Shaping a minibinder against NrdI

The starting design is an 86-residue minibinder that lays its first helix across a surface made mostly of loops on NrdI, the class Ib ribonucleoside-diphosphate reductase assembly flavoprotein from Bacilli. All structures and outcomes here come from computational predictions of the interface, not from measurements.

Target sequence: MIAFASRTGNVRYIISKLGLPNIEISQGLVVNQPFLLFTYTDGLGQTPNIVEQFLLHNSQLCKGVIASGNSNFGQAVFCKPANTISEKYNIPIVRKIELRGFQSDYDAIIEFYNKVIGLVGV

Starting binder sequence: NKKQKNEDVLQQSIGLMDFFDEYGEKYAKLLFDFGYNQFEKLVKRGYLSPEVLKDFKKYAKENITKNVVESAKKVVRLILKKYLGV

In silico complex, binder last:
């Protein structure tokens, strides 16, 4: 399962392209199975508040983080939520995605999902 | 394949125009630089010919208006029409 947060069409487009089981993060969501987190980048590299609140209660089953962002503000802030989350919860960064991503990004996410979520979910 | 590469270019361009809509008023003075940089990344990745950067500069010069966001989006659409036929 992919638990995602989206503000624009960029994350939603990528989710639709992946074709994997998914749920949009809402206030008070609890996930009872292994999942990948897919977040957007807020402002100048900030983790969205809804994602921070979600992880306070759901980080134990999070097996990796995916972030979408924009590199025009520099590499120090590009998809910085992935770094912040990975460091705080000791989870791997699956992929950092420019805007709507490329096919190689989708292939990498699917490969990681099948290896990590597929094994755990079997 | 080439069809998948063209789709990637199209979707990156749509994502860029969504970014212009989101940040365009706050960063109006930088939108053409942001657009140029995004196409430069596509060129470096082998998705577009380097000629696109020359066309971007030309279209930006020719289409500057008081509405910077719509001007930047128009430049992106002109490139999509020339290089992808859309």
């Amino acid at each position: 399962m992919i638990a995602f947060a989206s503000r624009t069409g960029n994350v939603r487009y990528i989710i639709s392209k992946l074709g994997l089981p998914n749920i949009e993060i809402s206030q008070g969501l609890v996930v009872n199975q292994p999942f990948l987190l897919f977040t957007y980048t807020d402002g100048l590299g900030q983790t969205p508040n809804i994602v921070e609140q979600f992880l306070l209660h759901n980080s134990q089953l999070c097996k990796g983080v995916i972030a979408s962002g924009n590199s025009n503000f520099g590499q120090a802030v590009f998809c910085k939520p992935a770094n912040t989350i990975s460091e705080k919860y000791n989870i791997p960064i699956v992929r950092k995605i420019e805007l709507r991503g490329f096919q190689s990004d989708y292939d990498a996410i699917i490969e990681f999902y099948n290896k990590v979520i597929g094994l755990v979910g079997v | 394949n080439k069809k998948q590469k063209n789709e990637d270019v199209l979707q990156q361009s749509i994502g860029l125009m969504d970014f212009f809509d989101e940040y365009g008023e706050k960063y109006a003075k930088l939108l053409f630089d942001f657009g140029y940089n995004q196409f430069e990344k596509l060129v470096k990745r082998g998705y577009l010919s380097p000629e696109v950067l020359k066309d971007f500069k030309k279209y930006a010069k020719e289409n500057i208006t008081k509405n910077v966001v719509e001007s930047a989006k128009k430049v992106v659409r002109l490139i999509l029409k020339k290089y992808l036929g859309v």

The binder's Q12, Q38 and K41 gather around target E98, while its D18 and E22 form salt bridges with target R100 and R7, respectively. Binder F19, Y27 and F34 lean against target F73, and binder L42, R45 and Y47 against target F102. Each round mutates the best design so far, called the parent.

Would F19M make this binder worse or better at binding the target? Far better, by prediction. The old ring touches target N70 and F73, whereas methionine keeps only N70. Binder Y23 now settles against target G43 and F73, so the flexible side chain may be making room for it. M19 is carried forward.

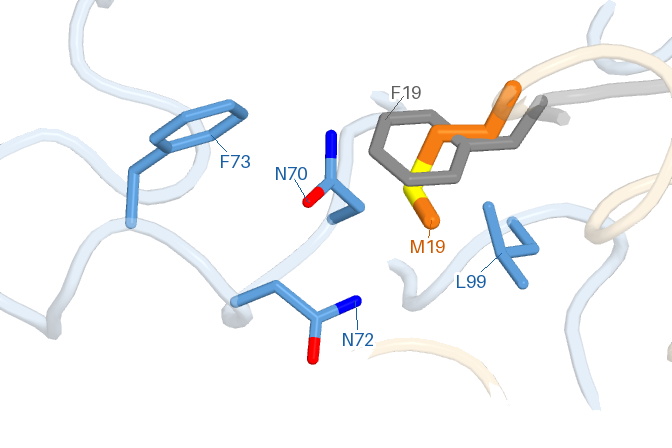
F19M near target N70, N72, F73 and L99, with the old side chain gray, the new one orange and target residues blue. The close-ups each come from a single predicted structure, whose polar contacts are dashed; the text follows the consensus of the predictions, so the two can differ.

If we introduce E7K, E22D and F34Q, does predicted binding go down? Yes, it drops sharply, and the parent stays. Binder position 7 has little contact either way, and D22 keeps the salt bridge to target R7. Binder Q34 adds hydrogen bonds to target N70 and N72 but removes an aromatic partner for target F73. That loss is a plausible cause, though the mutations are not separated.

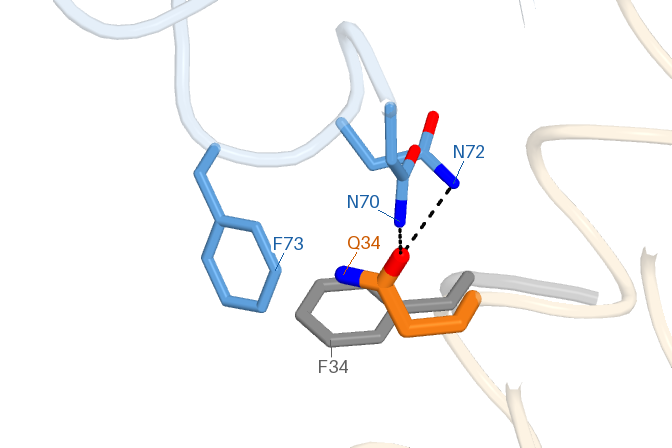
F34Q beside target N70, N72 and F73.

True or false: Q12H, G15L, Q38M and R45P together would cost the binder some binding. True, much predicted binding is lost, and the set is discarded. The binder can no longer be placed reliably, so there are no new contacts to read. In the parent, Q12 and Q38 hydrogen bond to the target, and tiny G15 lies close to it. Lost bonds, crowding by leucine or a helix disrupted by proline could each contribute.

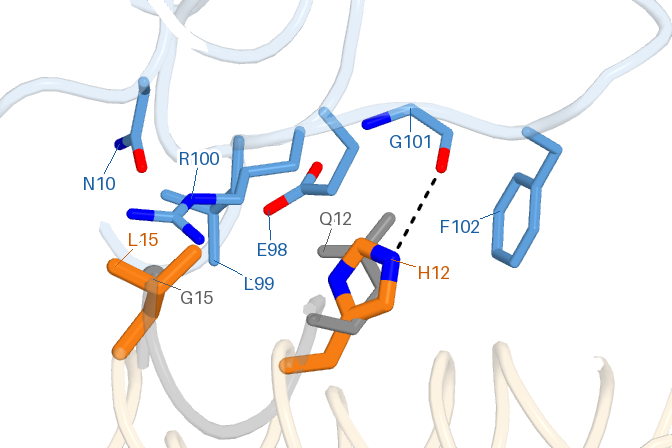
Q12H and G15L with target N10 and E98 through F102.

Would Q38L alone leave the binder better off or worse? Worse, the prediction says, so Q38 stays. Leucine still rests against target L99 but cannot make glutamine's hydrogen bond to target E98. A new bond from binder N37 to target N72 apparently does not compensate.

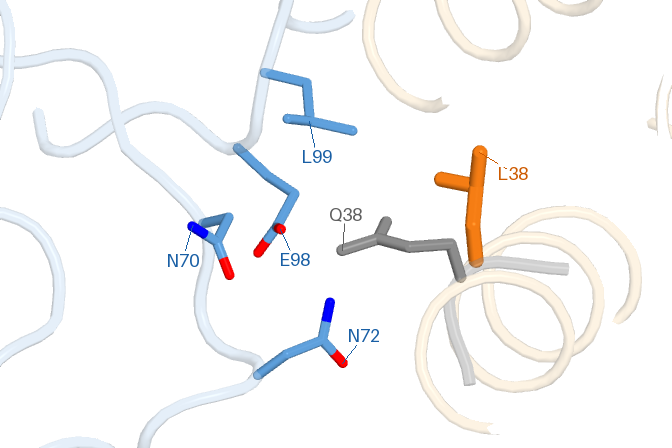
Q38L among target N70, N72, E98 and L99.

So if we make F34A, does binding fall? Yes, it is predicted to fall steeply, and F34 is kept. Alanine still meets target N72 and adds a backbone hydrogen bond there, but it cannot reach target F73. Although binder L30 picks up contact with F73, the bond from binder Q38 to target E98 disappears. A large ring at position 34 seems hard to replace.

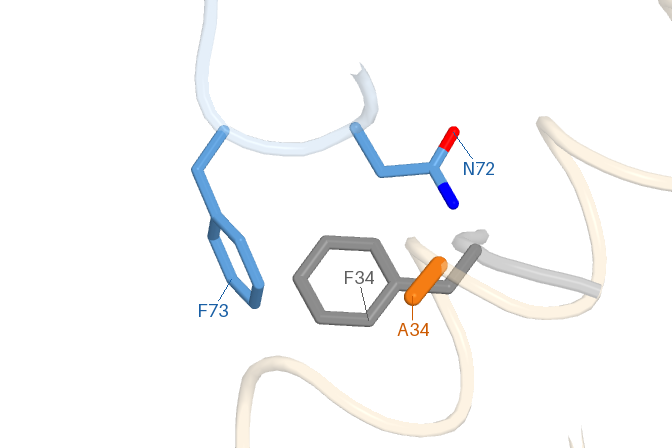
F34A next to target N72 and F73.

True or false: Y27F would give up some binding. True, modelled binding weakens, and the parent keeps Y27. Both rings lie against target L44 and F73, so the contacts do not explain why the hydroxyl matters.

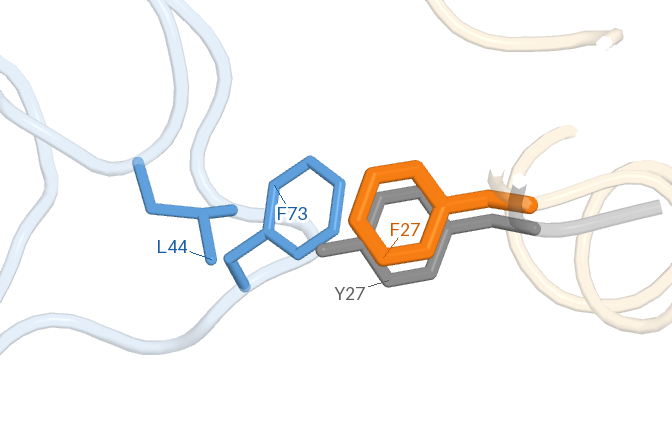
Y27F with target L44 and F73.

Would E22I, Y27W, Q38R and L42M make binding worse or better? Worse, as computed, and none is kept. Binder W27 preserves the old ring's contacts, but I22 loses the salt bridge to target R7 and M42 only grazes target F102. Binder R38 forms a salt bridge with target E98 while binder K41 loses its own, which suggests that the new pair merely replaces an existing one.

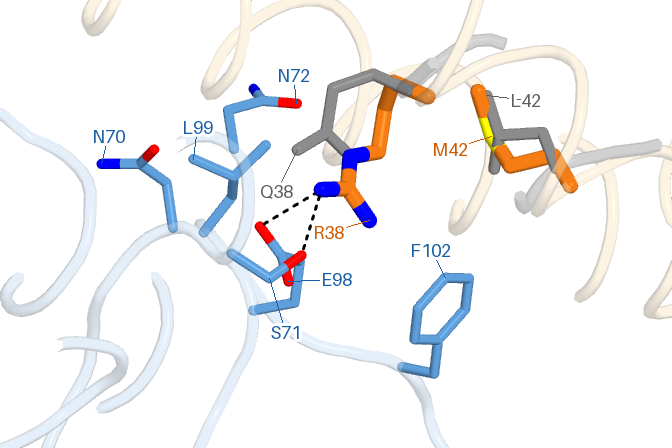
Q38R and L42M with target N70, S71, N72, E98, L99 and F102.

If Q12I, Y23D, L31F and R45E go in together, does binding decline? Yes, the predicted decline is large, and the parent stands. No trustworthy arrangement of the complex emerges, leaving the cause uncertain. Isoleucine cannot reproduce the hydrogen bonds from binder Q12 to the target backbone, and aspartate lacks the ring that binder Y23 sets against target G43 and F73.

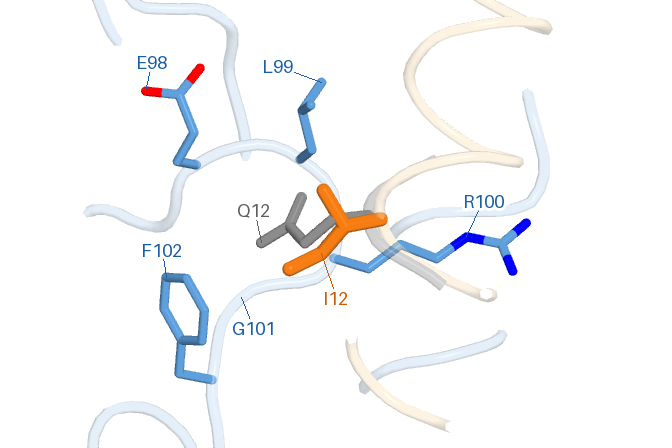
Q12I beside target E98 through F102.

True or false: Q4D, I14Y, D18F and R45L would weaken the binder's hold. True, the expected hold is far weaker, so the set is dropped. Binder L45 still contacts target F102, and position 4 is peripheral. Target R100, however, loses its salt bridge with binder D18 and its hydrogen bond with binder Q11, and the new rings scarcely reach it. Bulky aromatics may suit this polar patch poorly.

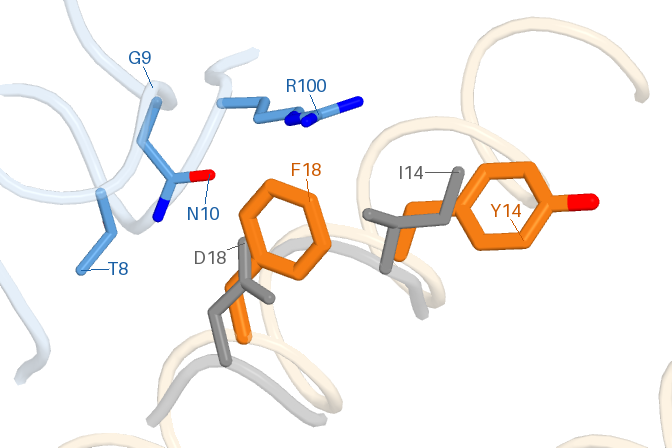
D18F and I14Y near target T8, G9, N10 and R100.

Would the binder fare better or worse with Q12N, Y23I and Q38L? Worse, by prediction, leaving the parent unchanged. Binder N12 still bonds to the target backbone, at R100 and G101, but lets go of target E98 and F102. Binder I23 keeps target F73 while losing target G43, and L38 again lacks the bond to target E98. Each mutation removes a polar contact, so the blame may be shared.

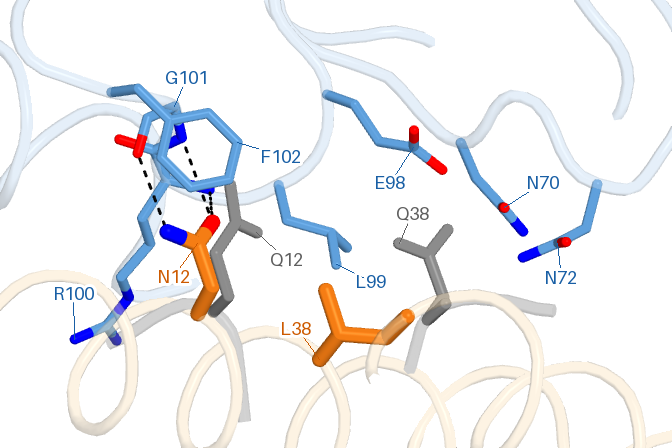
Q12N and Q38L with target N70, N72 and E98 through F102.

If we introduce D8E, E22Q and T65S, does binding go down? No, predicted binding goes up, and all three join the parent. The longer binder E8 lies against target F102 and bonds to the backbone of target Q103. Binder Q22 gives up the salt bridge with target R7, but it bonds to the backbone of target T41 and removes a negative charge from beside target D42. Better reach and less repulsion may both help, while binder S65, in a loop, makes no lasting contact.

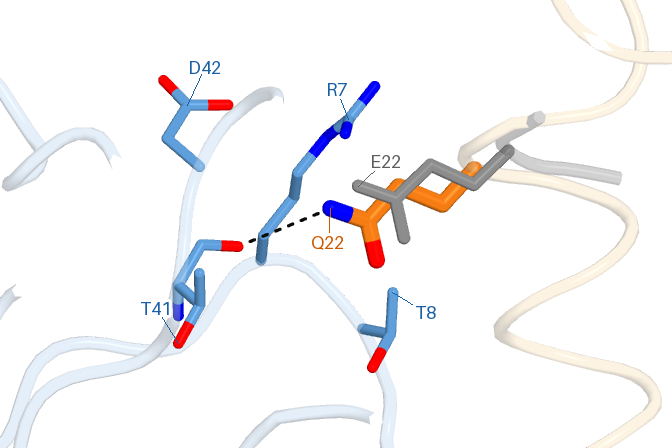
E22Q among target R7, T8, T41 and D42.

True or false: L10K, I14D, D18A and F32L would cost some binding. False, the binder is predicted to gain, and this becomes the parent. Binder positions 10 and 32 stay off the interface, and D14 only brushes target N10 and R100. Binder A18 trades the salt bridge with R100 for a backbone hydrogen bond to target T8. Meanwhile, binder Q11 swaps its bond to R100 for bonds to target Y13, Y106 and the G101 backbone, a rearrangement that may outweigh the lost charge pair.

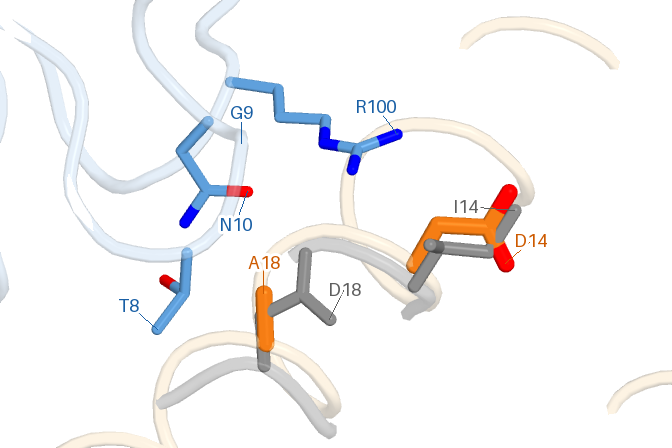
D18A and I14D near target T8, G9, N10 and R100.

Would K41L make the binder worse or better? Far worse, in the prediction, so K41 remains. Lysine hydrogen bonds to target S71 and forms a salt bridge with target E98. Leucine can do neither and hardly reaches E98, suggesting that this site needs a long side chain with a positive tip.

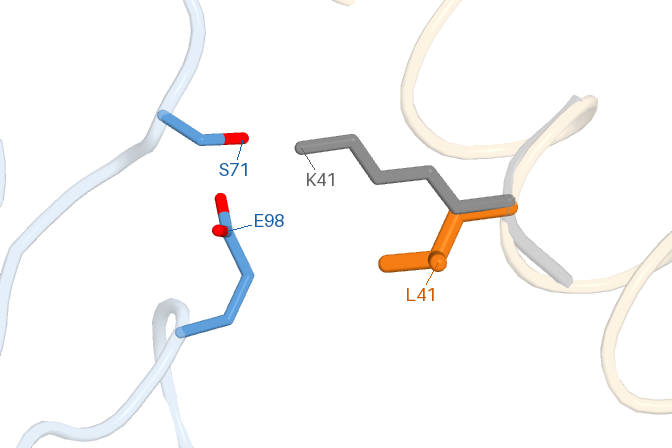
K41L beside target S71 and E98.

So if we restore isoleucine with D14I, does binding drop? Yes, computed binding drops, and D14 stays. Isoleucine regains its contact with target R100, but binder Q11 also returns to R100, abandoning its bonds to target Y13, Y106 and G101. This reversal isolates a benefit of D14, which probably acts indirectly through where Q11 settles.

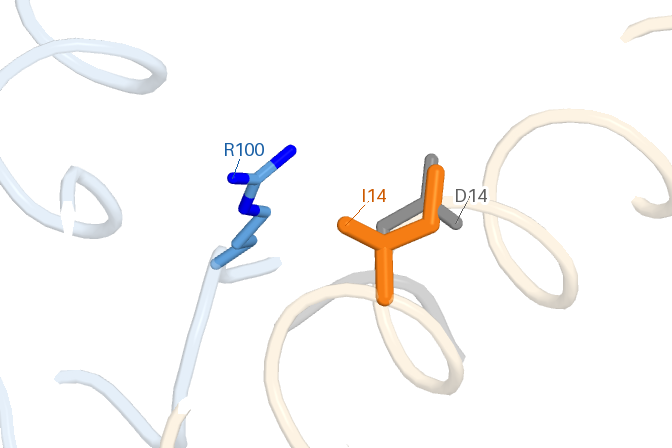
D14I next to target R100.

True or false: Y23F would take away some binding. True, a great deal is lost in the model, and Y23 is retained. The ring still meets target F73, but without the hydroxyl it loses both its hydrogen bond and its close fit to target G43. Binder A18 also parts from target T8, so the hydroxyl may help seat this stretch of helix.

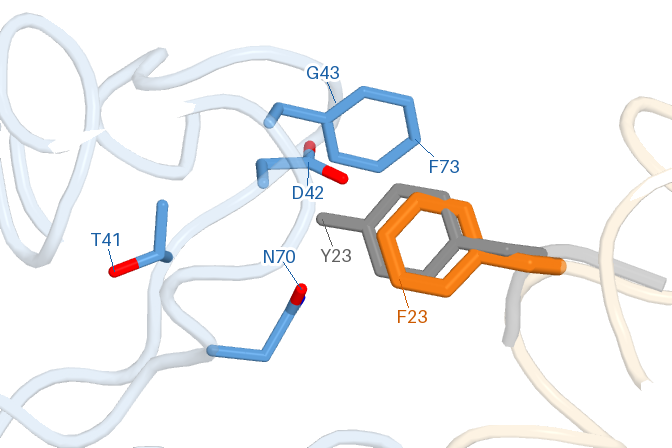
Y23F with target T41, D42, G43, N70 and F73.

Would D21P change binding for better or worse? For worse, as predicted, and D21 stays. The aspartate only skims target T8, yet with proline in its place binder A18 loses T8 and binder M19 shifts from target N70 to T8. Proline lacks the backbone hydrogen that a helix relies on, so it likely disturbs its neighbours.

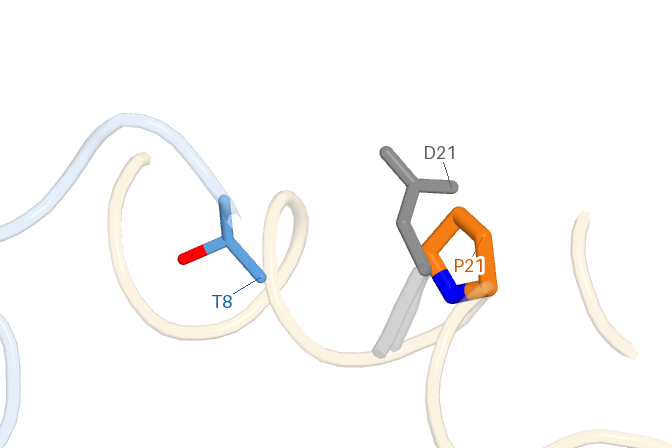
D21P near target T8.

The best design overall comes from the round that adds L10K, I14D, D18A and F32L to the earlier F19M, D8E, E22Q and T65S. It is predicted to bind far better than the start, with a confidently modelled interface.

Final binder sequence: NKKQKNEEVKQQSDGLMAMFDQYGEKYAKLLLDFGYNQFEKLVKRGYLSPEVLKDFKKYAKENISKNVVESAKKVVRLILKKYLGV

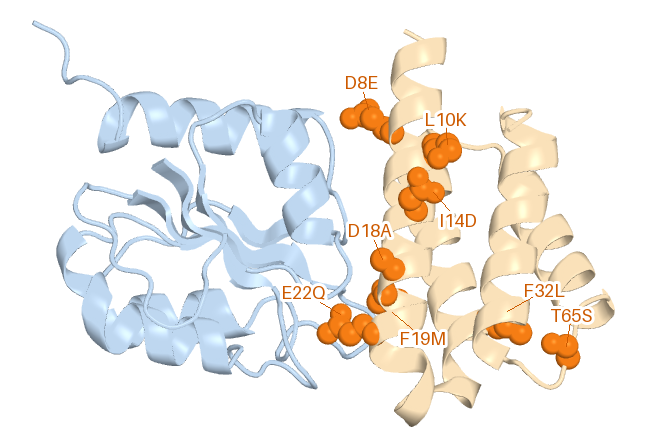
The final complex, with the target pale blue, the binder pale orange and side chains that differ from the start as orange spheres.

The predictions favor a binder helix with well-placed polar groups: Q12 against the target backbone from E98 to G101, Q38 and K41 at target E98, and Q11 reaching target Y13 and Y106. Around target F73 they favor the binder's aromatic Y23, Y27 and F34, with both tyrosine hydroxyls intact and flexible M19 nearby. Binder E8, L42, R45 and Y47 cover target F102. Aspartate is preferred to isoleucine at binder position 14, while E8, small A18 and neutral Q22 are supported only as parts of combinations.

They disfavor leucine in place of the binder's polar Q38 or K41, shrinking F34, and proline within the helix. With less certainty, since those mutations come in groups, they also argue against replacing binder Q12 or putting bulky nonpolar side chains at binder positions 14, 15 and 18.